# Nanobody design against a Phytoplasma effector protein

Target, a Phytoplasma effector protein: MVYAGQVYSEIKKTDSSEQLFDSSETKIEFLRSKIDDLSRKRNSILKEINRIEETLSFHLKIRSKKNPNVSERNSSFLKFQISFLKEKKSFLKKNLEQINLEQIDLEIQLRKKIYSLKK

Starting nanobody (both chains numbered sequentially): QVQLVESGGGLVQAGGSLRLSCAVSGRHLIIAPAGWFRQAPGKEREFVAGIPLRSGKTYVADSAKGRFTISRDNAKNSVYLQMDSLKPEDTALYYCAAMTMRPYTVEVGLDGFQYWGQGTQVTVSS

In silico complex, binder last:
Amino acid sequence: MVYAGQVYSEIKKTDSSEQLFDSSETKIEFLRSKIDDLSRKRNSILKEINRIEETLSFHLKIRSKKNPNVSERNSSFLKFQISFLKEKKSFLKKNLEQINLEQIDLEIQLRKKIYSLKK
Amino acid sequence: QVQLVESGGGLVQAGGSLRLSCAVSGRHLIIAPAGWFRQAPGKEREFVAGIPLRSGKTYVADSAKGRFTISRDNAKNSVYLQMDSLKPEDTALYYCAAMTMRPYTVEVGLDGFQYWGQGTQVTVSS
């Protein structure tokens, strides 16, 4: 069994300038990793929003067709599910907004850290 | 573990009323839009009523319109089905079901519901 948390308990800070440079490079790598994680989450949410939009478009296309079985197009079950998909899309869009705001913040932090190293 | 628990079923005379309840078992609730379904012997499971999570709008199957009312109590994380003017053809096993707001669940139809209760029997005598 590997001790996953053992490295955390043994992390030690030093005052050496070489350790400070390593810490700065580690911070940059950490920020880049977090931004990459957010990008993956954004893409996953966008993919799901696209699937919801395709599903909604399909059901709206069925409702607009001239079809002897109009009752299927207007069934309460279908209307309920369309309402759910719209609510889910709205929820996912709010999550996307949160991810965008967090990424902007991290990108600003990253840019400032990189600039400070060039000085 | 998340489970839906139905209650309130039983035997009732035609014209009578029953109130079904559906509660989430456990402390962490991710209840999304919820609905009631029913299955009579030899028939497919069918939609009865649904209530979205955030909207107050409700949806009731044509066979139950004017007789059944779905409602939600957010404080108790429970969904109710008030059934009035019951008929023998309402006899069925009634299920509570819920969808999830989590990603990757966009199925339509019965497959769009990730959580199902065990069901509560409603029997309407003539």
């Amino acid at each position: 069994m590997v001790y996953a948390g053992q490295v955390y308990s043994e992390i030690k800070k030093t005052d050496s300038s070489e350790q400070l440079f390593d810490s700065s490079e580690t911070k940059i790598e950490f920020l880049r990793s977090k931004i990459d994680d957010l990008s993956r989450k954004r893409n996953s949410i966008l993919k799901e929003i696209n699937r919801i939009e395709e599903t909604l478009s399909f059901h709206l296309k069925i409702r607009s067709k001239k079809n002897p079985n109009v009752s299927e197009r207007n069934s309460s079950f279908l209307k309920f599910q369309i309402s759910f998909l719209k609510e889910k899309k709205s929820f996912l869009k709010k999550n996307l907004e949160q991810i965008n705001l967090e990424q902007i913040d991290l990108e600003i932090q990253l840019r400032k850290k990189i600039y400070s190293l060039k000085k | 573990q998340v489970q839906l628990v139905e209650s309130g079923g039983g035997l009732v005379q035609a014209g009578g009323s029953l109130r079904l309840s559906c509660a989430v078992s456990g402390r962490h609730l991710i209840i999304a839009p919820a609905g009631w379904f029913r299955q009579a012997p030899g028939k497919e499971r069918e939609f009865v009523a649904g209530i979205p999570l955030r909207s107050g709008k409700t949806y009731v199957a044509d066979s139950a319109k004017g007789r059944f009312t779905i409602s939600r109590d957010n404080a108790k994380n429970s969904v109710y089905l008030q059934m009035d003017s019951l008929k023998p053809e309402d006899t069925a096993l009634y299920y509570c079901a819920a969808m999830t707001m989590r990603p990757y669940t966009v199925e339509v139809g019965l497959d769009g519901f990730q959580y199902w209760g065990q069901g509560t029997q409603v029997t309407v005598s003539s």

All structures and binding outcomes here were computed, not measured.

## The CDR loops along the target helices

A34P/P103K likely made the binder neither tighter nor looser than the starting design. A34 in CDR1 had only grazed target F80, and P103 in CDR3 had grazed target E48. Neither replacement held a steady contact, so the lysine gained no lasting salt bridge. The pose shifted, and the starting design remained the current lead.

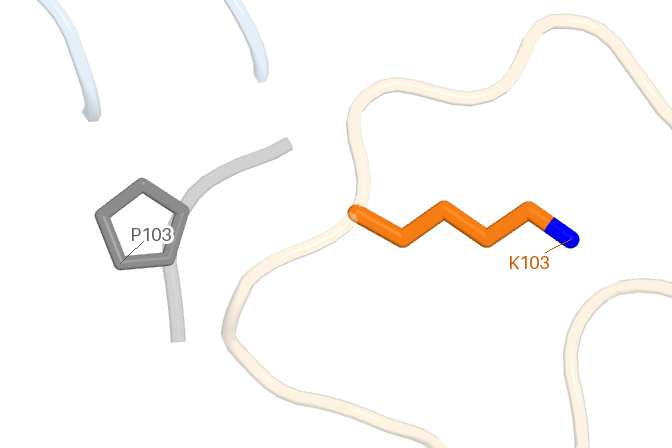
P103K, with the old binder overlaid on the new pose, the old side chain gray and the new orange; target residues, blue in the close-ups, are too distant to appear here. The close-ups each come from a single predicted structure, whose polar contacts are dashed; some don't hold up in repeat predictions, and the text doesn't count them.

The bottom line on I51Y/Y59D, both in CDR2, was far poorer predicted binding. I51 had brushed target F80, while Y59 had rested against target K79, F80 and S83 and hydrogen-bonded to S83. This candidate could not be placed reliably on the target, so its contacts offered no explanation and neither change could be singled out.

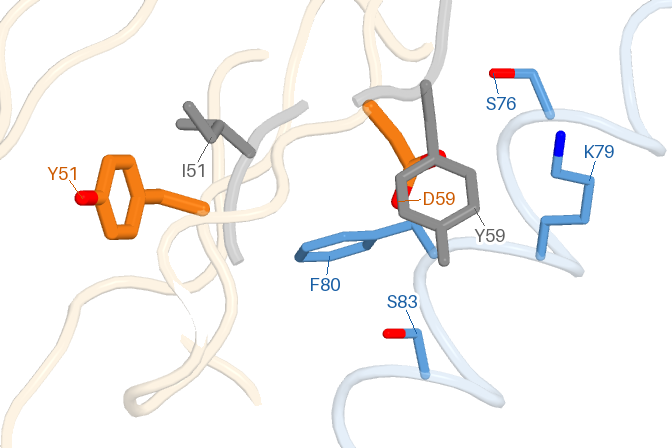
I51Y/Y59D, with target S76, K79, F80 and S83.

For the E107S/V108L variant, predicted binding strength grew. In CDR3, V108 had contacted target H59, and the longer leucine also reached T55 and Q81, plausibly burying more surface between the helices. Position 107 stayed at the fringe of target Q81 but shed its negative charge. Either change could have contributed, and this candidate became the current lead.

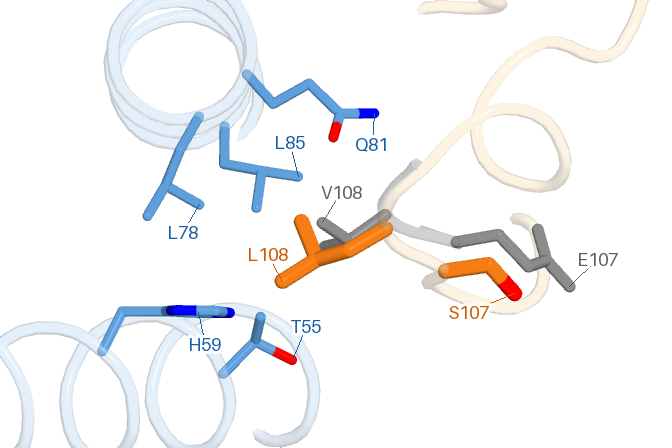
E107S/V108L, with target T55, H59, L78, Q81 and L85.

## CDR2 and the target helix bearing F80 and E87

Variant S55K/Y59I, modelled against the target, showed a loss in affinity relative to the current lead. The backbone hydrogen bond from S55 to target E87 disappeared, and the lysine made only glancing contact despite its complementary charge. I59 kept target K79 and F80 but traded S83 for S76. The weakened hold on E87 was one plausible cause.

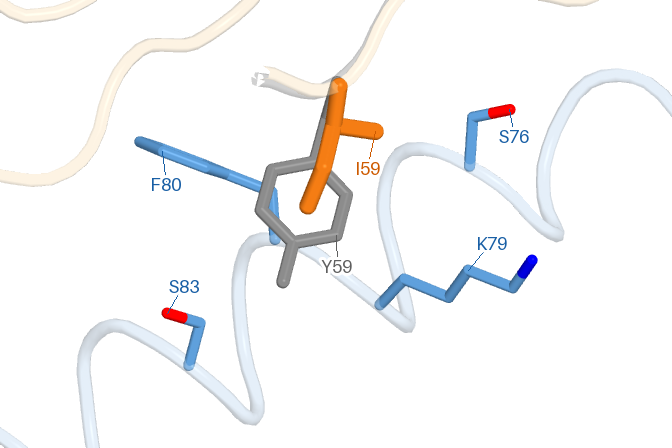
Y59I, with target S76, K79, F80 and S83.

After P52L/Y104T, the binder showed a predicted gain in affinity over the current lead. P52 had contacted only target F80, whereas leucine extended across F80, S83, F84 and E87, a good match of a nonpolar side chain to a partly aromatic surface. In CDR3, T104 kept the tyrosine's backbone hydrogen bond to target E48 and added bonds to R51 and K88. Both changes were carried forward, their separate shares unknown.

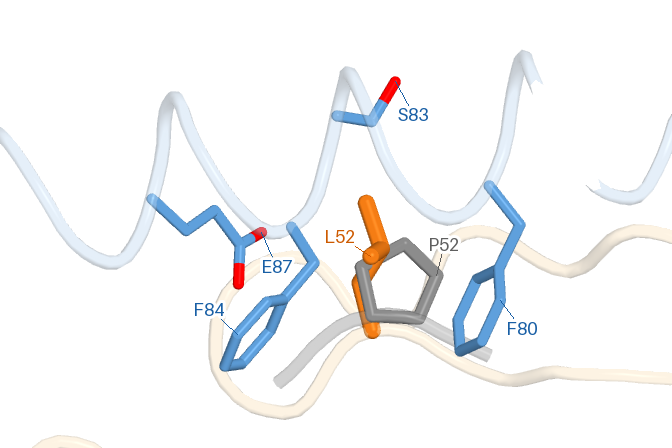
P52L, with target F80, S83, F84 and E87.

S55K/Y59K was flagged for a possible affinity loss. S55 had hydrogen-bonded to target E87 through both backbone and side chain, but K55 held no steady contact. K59 retained target F80 while losing K79 and the bond to S83, and its charge may have been unwelcome near K79. Both S55K candidates had fared worse, although each also altered position 59.

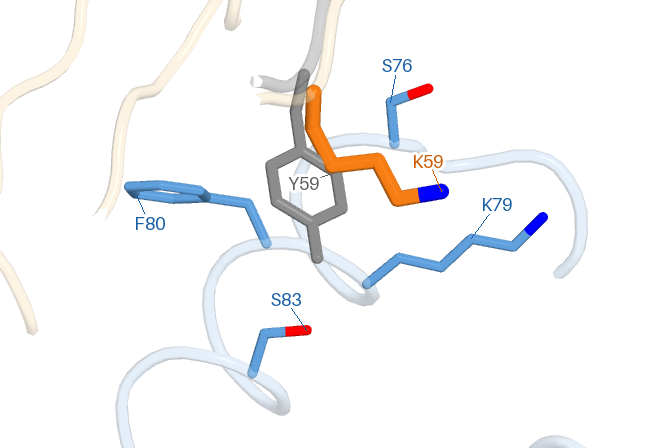
Y59K, with target S76, K79, F80 and S83.

## Around target K79, Q81 and K88

M99R/P103S likely left the binder neither tighter nor looser than the current lead. In CDR3, R99 kept the methionine's contact with target F84, lost F80 and hydrogen-bonded to Q81. S103 exchanged the proline's contacts with target S44, I45, E48 and L92 for a backbone hydrogen bond to K88. New polar bonds may have roughly offset lost packing, and the pair was not kept.

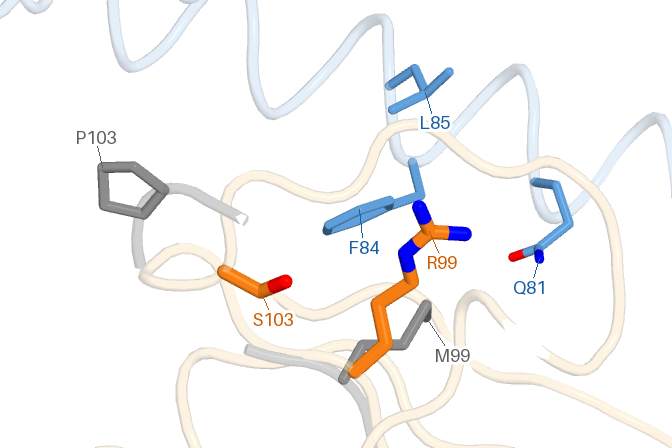
M99R/P103S, with the old binder overlaid on the new pose, near target Q81, F84 and L85.

Y59M/V106Y came down to poorer predicted binding. M59 kept target K79 and F80 but lost the hydrogen bond to S83. In CDR3, Y106 retained the valine's contacts with target R51, I52, T55 and L85, reached F84 and hydrogen-bonded to E48 and T55. Elsewhere, R54 lost its hold on target E87, and T100 its bond to K88. The larger ring may have displaced other parts of the binder, but the extra contacts left the loss without a clear explanation.

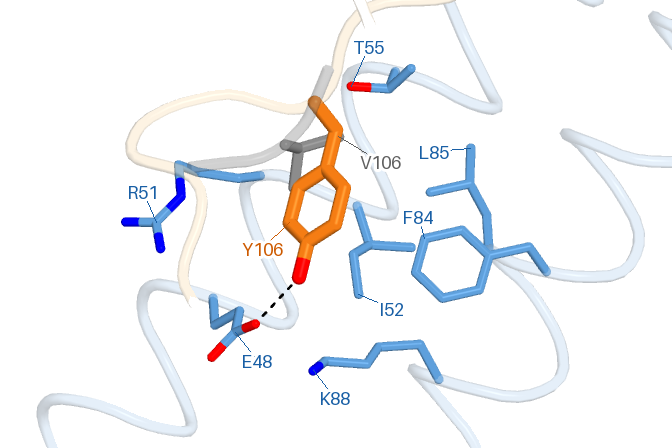
V106Y, with target E48, R51, I52, T55, F84, L85 and K88.

For the L29I/T100S variant, predicted binding strength persisted, and the current lead stayed. L29 in CDR1 had only skimmed target V2, and I29 made no steady contact. S100 kept the threonine's hydrogen bond to target K88, as expected for a bond made through the backbone.

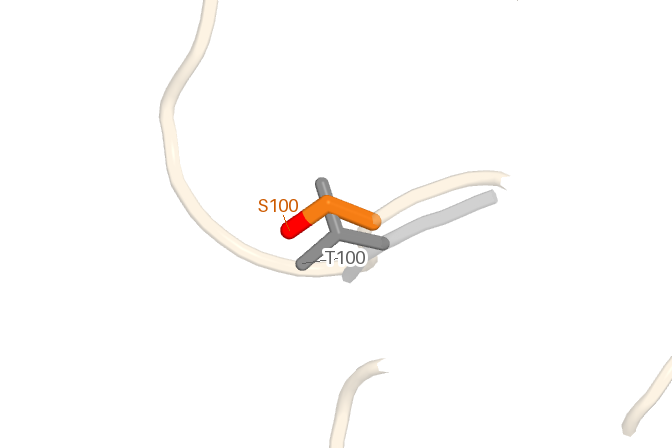
T100S, with no target residue near enough to be drawn.

Variant Y59E/R102M showed essentially no change in computed affinity and was not kept. E59 lost the tyrosine's hydrogen bond to target S83 but stayed against K79 and F80, forming a salt bridge with K79. M102 in CDR3 preserved the backbone bond to target K88, suggesting that the arginine side chain was dispensable.

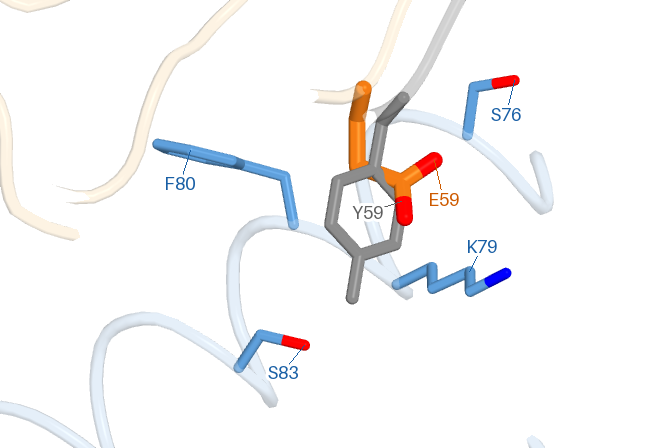
Y59E from the Y59E/R102M candidate, with target S76, K79, F80 and S83.

After Y59E/R102L, the binder again showed predicted parity with the current lead, which stayed. L102 also kept the backbone bond to target K88. E59 contacted target K79 and F80, this time with neither a salt bridge nor the bond to S83. Position 59 therefore did not appear to require an aromatic ring or either polar interaction.

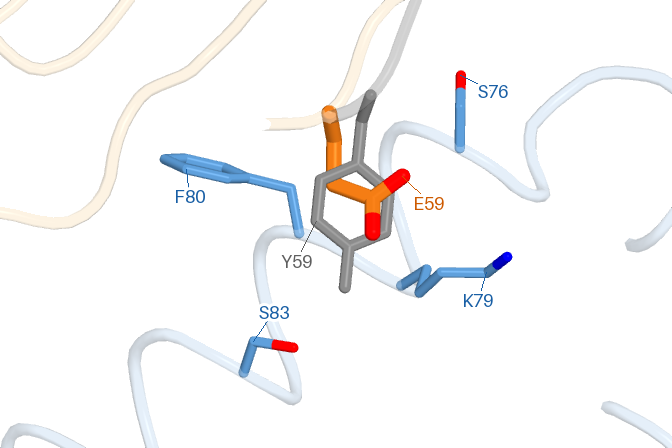
Y59E from the Y59E/R102L candidate, with target S76, K79, F80 and S83.

## The surface around target F84 and F91

I30L/L52F was flagged for a possible affinity loss. In CDR1, position 30 gave up a marginal contact with target F91. F52 met the same target residues as leucine (F80, S83, F84 and E87), while R54 and S55 lost their backbone hydrogen bonds to E87. The rigid ring may have fitted less well, adding bulk without reaching new partners.

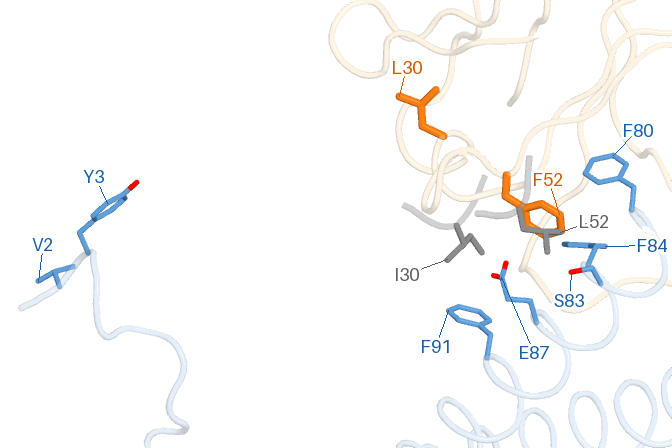
I30L/L52F, with target V2, Y3, F80, S83, F84, E87 and F91.

M99Q/P103S likely bound about as tightly as the current lead and was not kept. Like arginine before it, Q99 retained target F84 and traded F80 for a hydrogen bond to Q81. S103 again replaced the proline's packing with a backbone bond to target K88. The backbone bonds from R54 and S55 to target E87 disappeared here too, so their loss alone probably did not explain the I30L/L52F result.

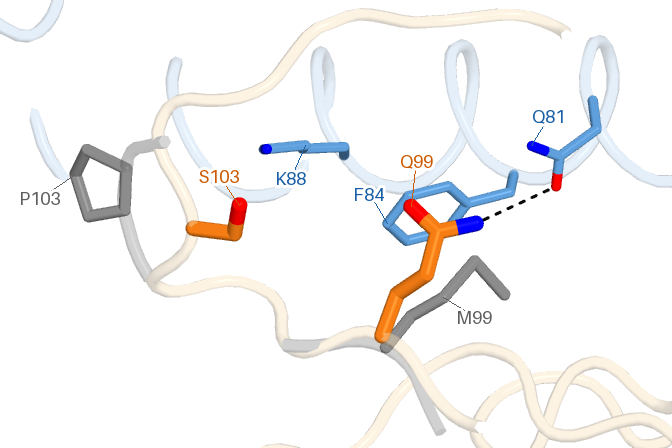
M99Q/P103S, with the old binder overlaid on the new pose, near target Q81, F84 and K88.

The bottom line on P33A/M101F was improved predicted binding. In the current lead, P33 in CDR1 had no steady contact, whereas alanine settled against target F80 and F84. In CDR3, F101 kept the methionine's contacts with target F84, K88 and F91 and added E87. A phenyl ring plausibly suited the target's aromatic residues and the nonpolar stem of its lysine. The pair was carried forward, with neither change tested alone.

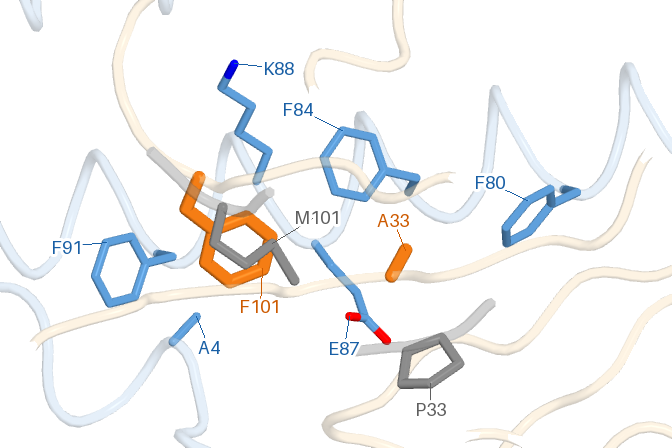
P33A/M101F, with target A4, F80, F84, E87, K88 and F91.

For the A33W/F101V variant, predicted binding strength shrank sharply. W33 contacted target F80 and F84, as alanine had. The short V101 lost target F84, E87, K88 and F91 and touched V7 instead. M99 also lost target F80 and Q81, and R54 came near the like charge of target K94. Crowding at position 33 and lost coverage at 101 were both plausible causes.

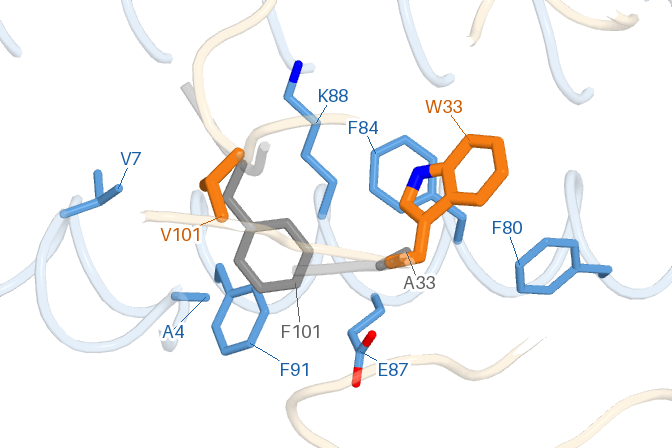
A33W/F101V, with target A4, V7, F80, F84, E87, K88 and F91.

Variant I30S/A34V, modelled against the target, showed no appreciable change in affinity and was not kept. Position 30 had no steady contact before or after, and valine at 34 grazed target F80 just as alanine had. Both CDR1 positions appeared peripheral.

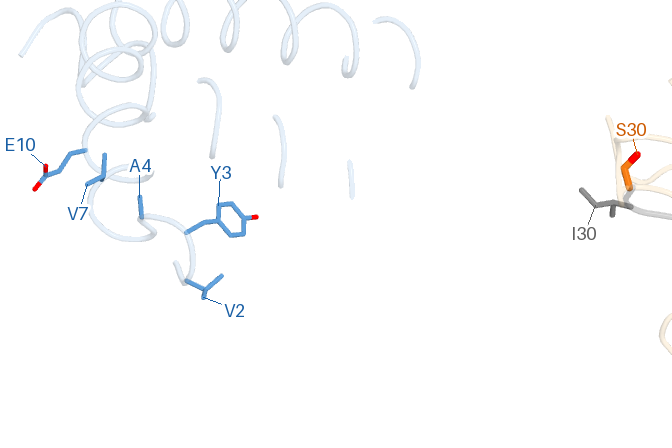
I30S, with target V2, Y3, A4, V7 and E10.

After A33Y/F101Y, the binder showed a large predicted loss in affinity relative to the current lead. Y101 kept target F84, K88 and F91 and hydrogen-bonded to E87, while Y33 retained the alanine's contacts with target F80 and F84. As with A33W/F101V, M99 lost target F80 and Q81. This recurrence suggested that a large ring at 33 displaced M99, although a cost from the hydroxyl at 101 could not be excluded.

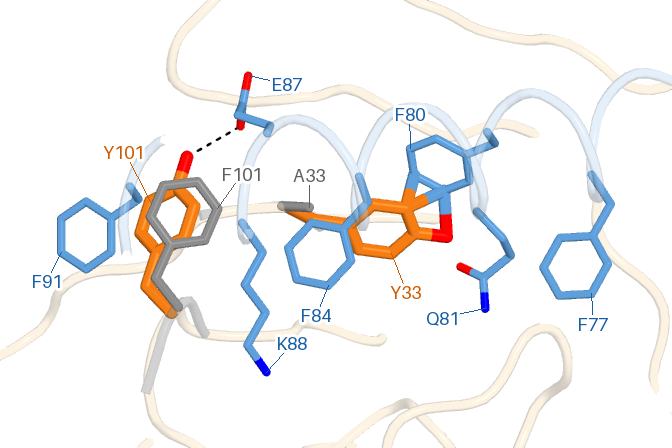
A33Y/F101Y, with target F77, F80, Q81, F84, E87, K88 and F91.

## What this target wants from a binder

The best design carried P33A/P52L/M101F/Y104T/E107S/V108L. It was predicted to bind far better than the starting design, with moderate confidence in its modelled interface.

Its sequence: QVQLVESGGGLVQAGGSLRLSCAVSGRHLIIAAAGWFRQAPGKEREFVAGILLRSGKTYVADSAKGRFTISRDNAKNSVYLQMDSLKPEDTALYYCAAMTFRPTTVSLGLDGFQYWGQGTQVTVSS

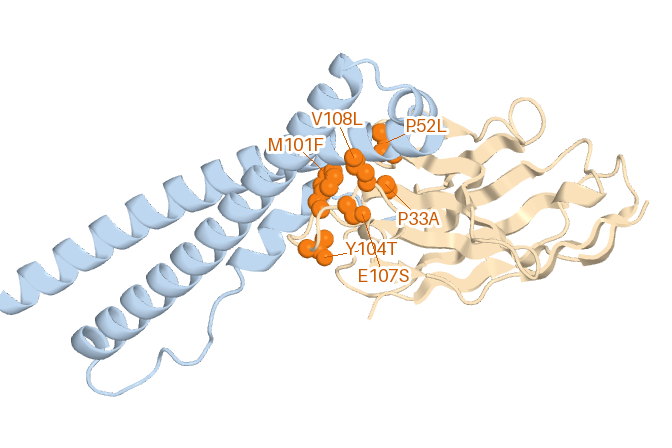
The final complex, with the target pale blue, the binder pale orange and the changed side chains as orange spheres.

The predictions favored nonpolar coverage of target F77, F80, F84 and F91. Binder F37, F47 and F113, all left unchanged, covered the F77 end. A small alanine at 33, leucine at 52 and methionine at 99 met F80 and F84, and phenylalanine at 101 extended to F91. The aliphatic V106 and L108 spanned the helices, between target T55 on one side and L85 or Q81 on the other.

Small polar residues were favored at binder positions 55, 104 and 107, where serine bonded to target E87, threonine's backbone to E48 and serine's backbone to Q81. Position 59 accepted tyrosine or glutamate. Positions 29, 30, 34, 100, 102 and 103 tolerated the alternatives seen in the neutral candidates, as did 99 with arginine or glutamine.

The predictions disfavored candidates with large aromatic rings at 33, 52 or 106, lysine at 55, valine or tyrosine at 101, or the I51Y/Y59D pair. Because every change came with a partner, these cautions apply most firmly to the combinations tested.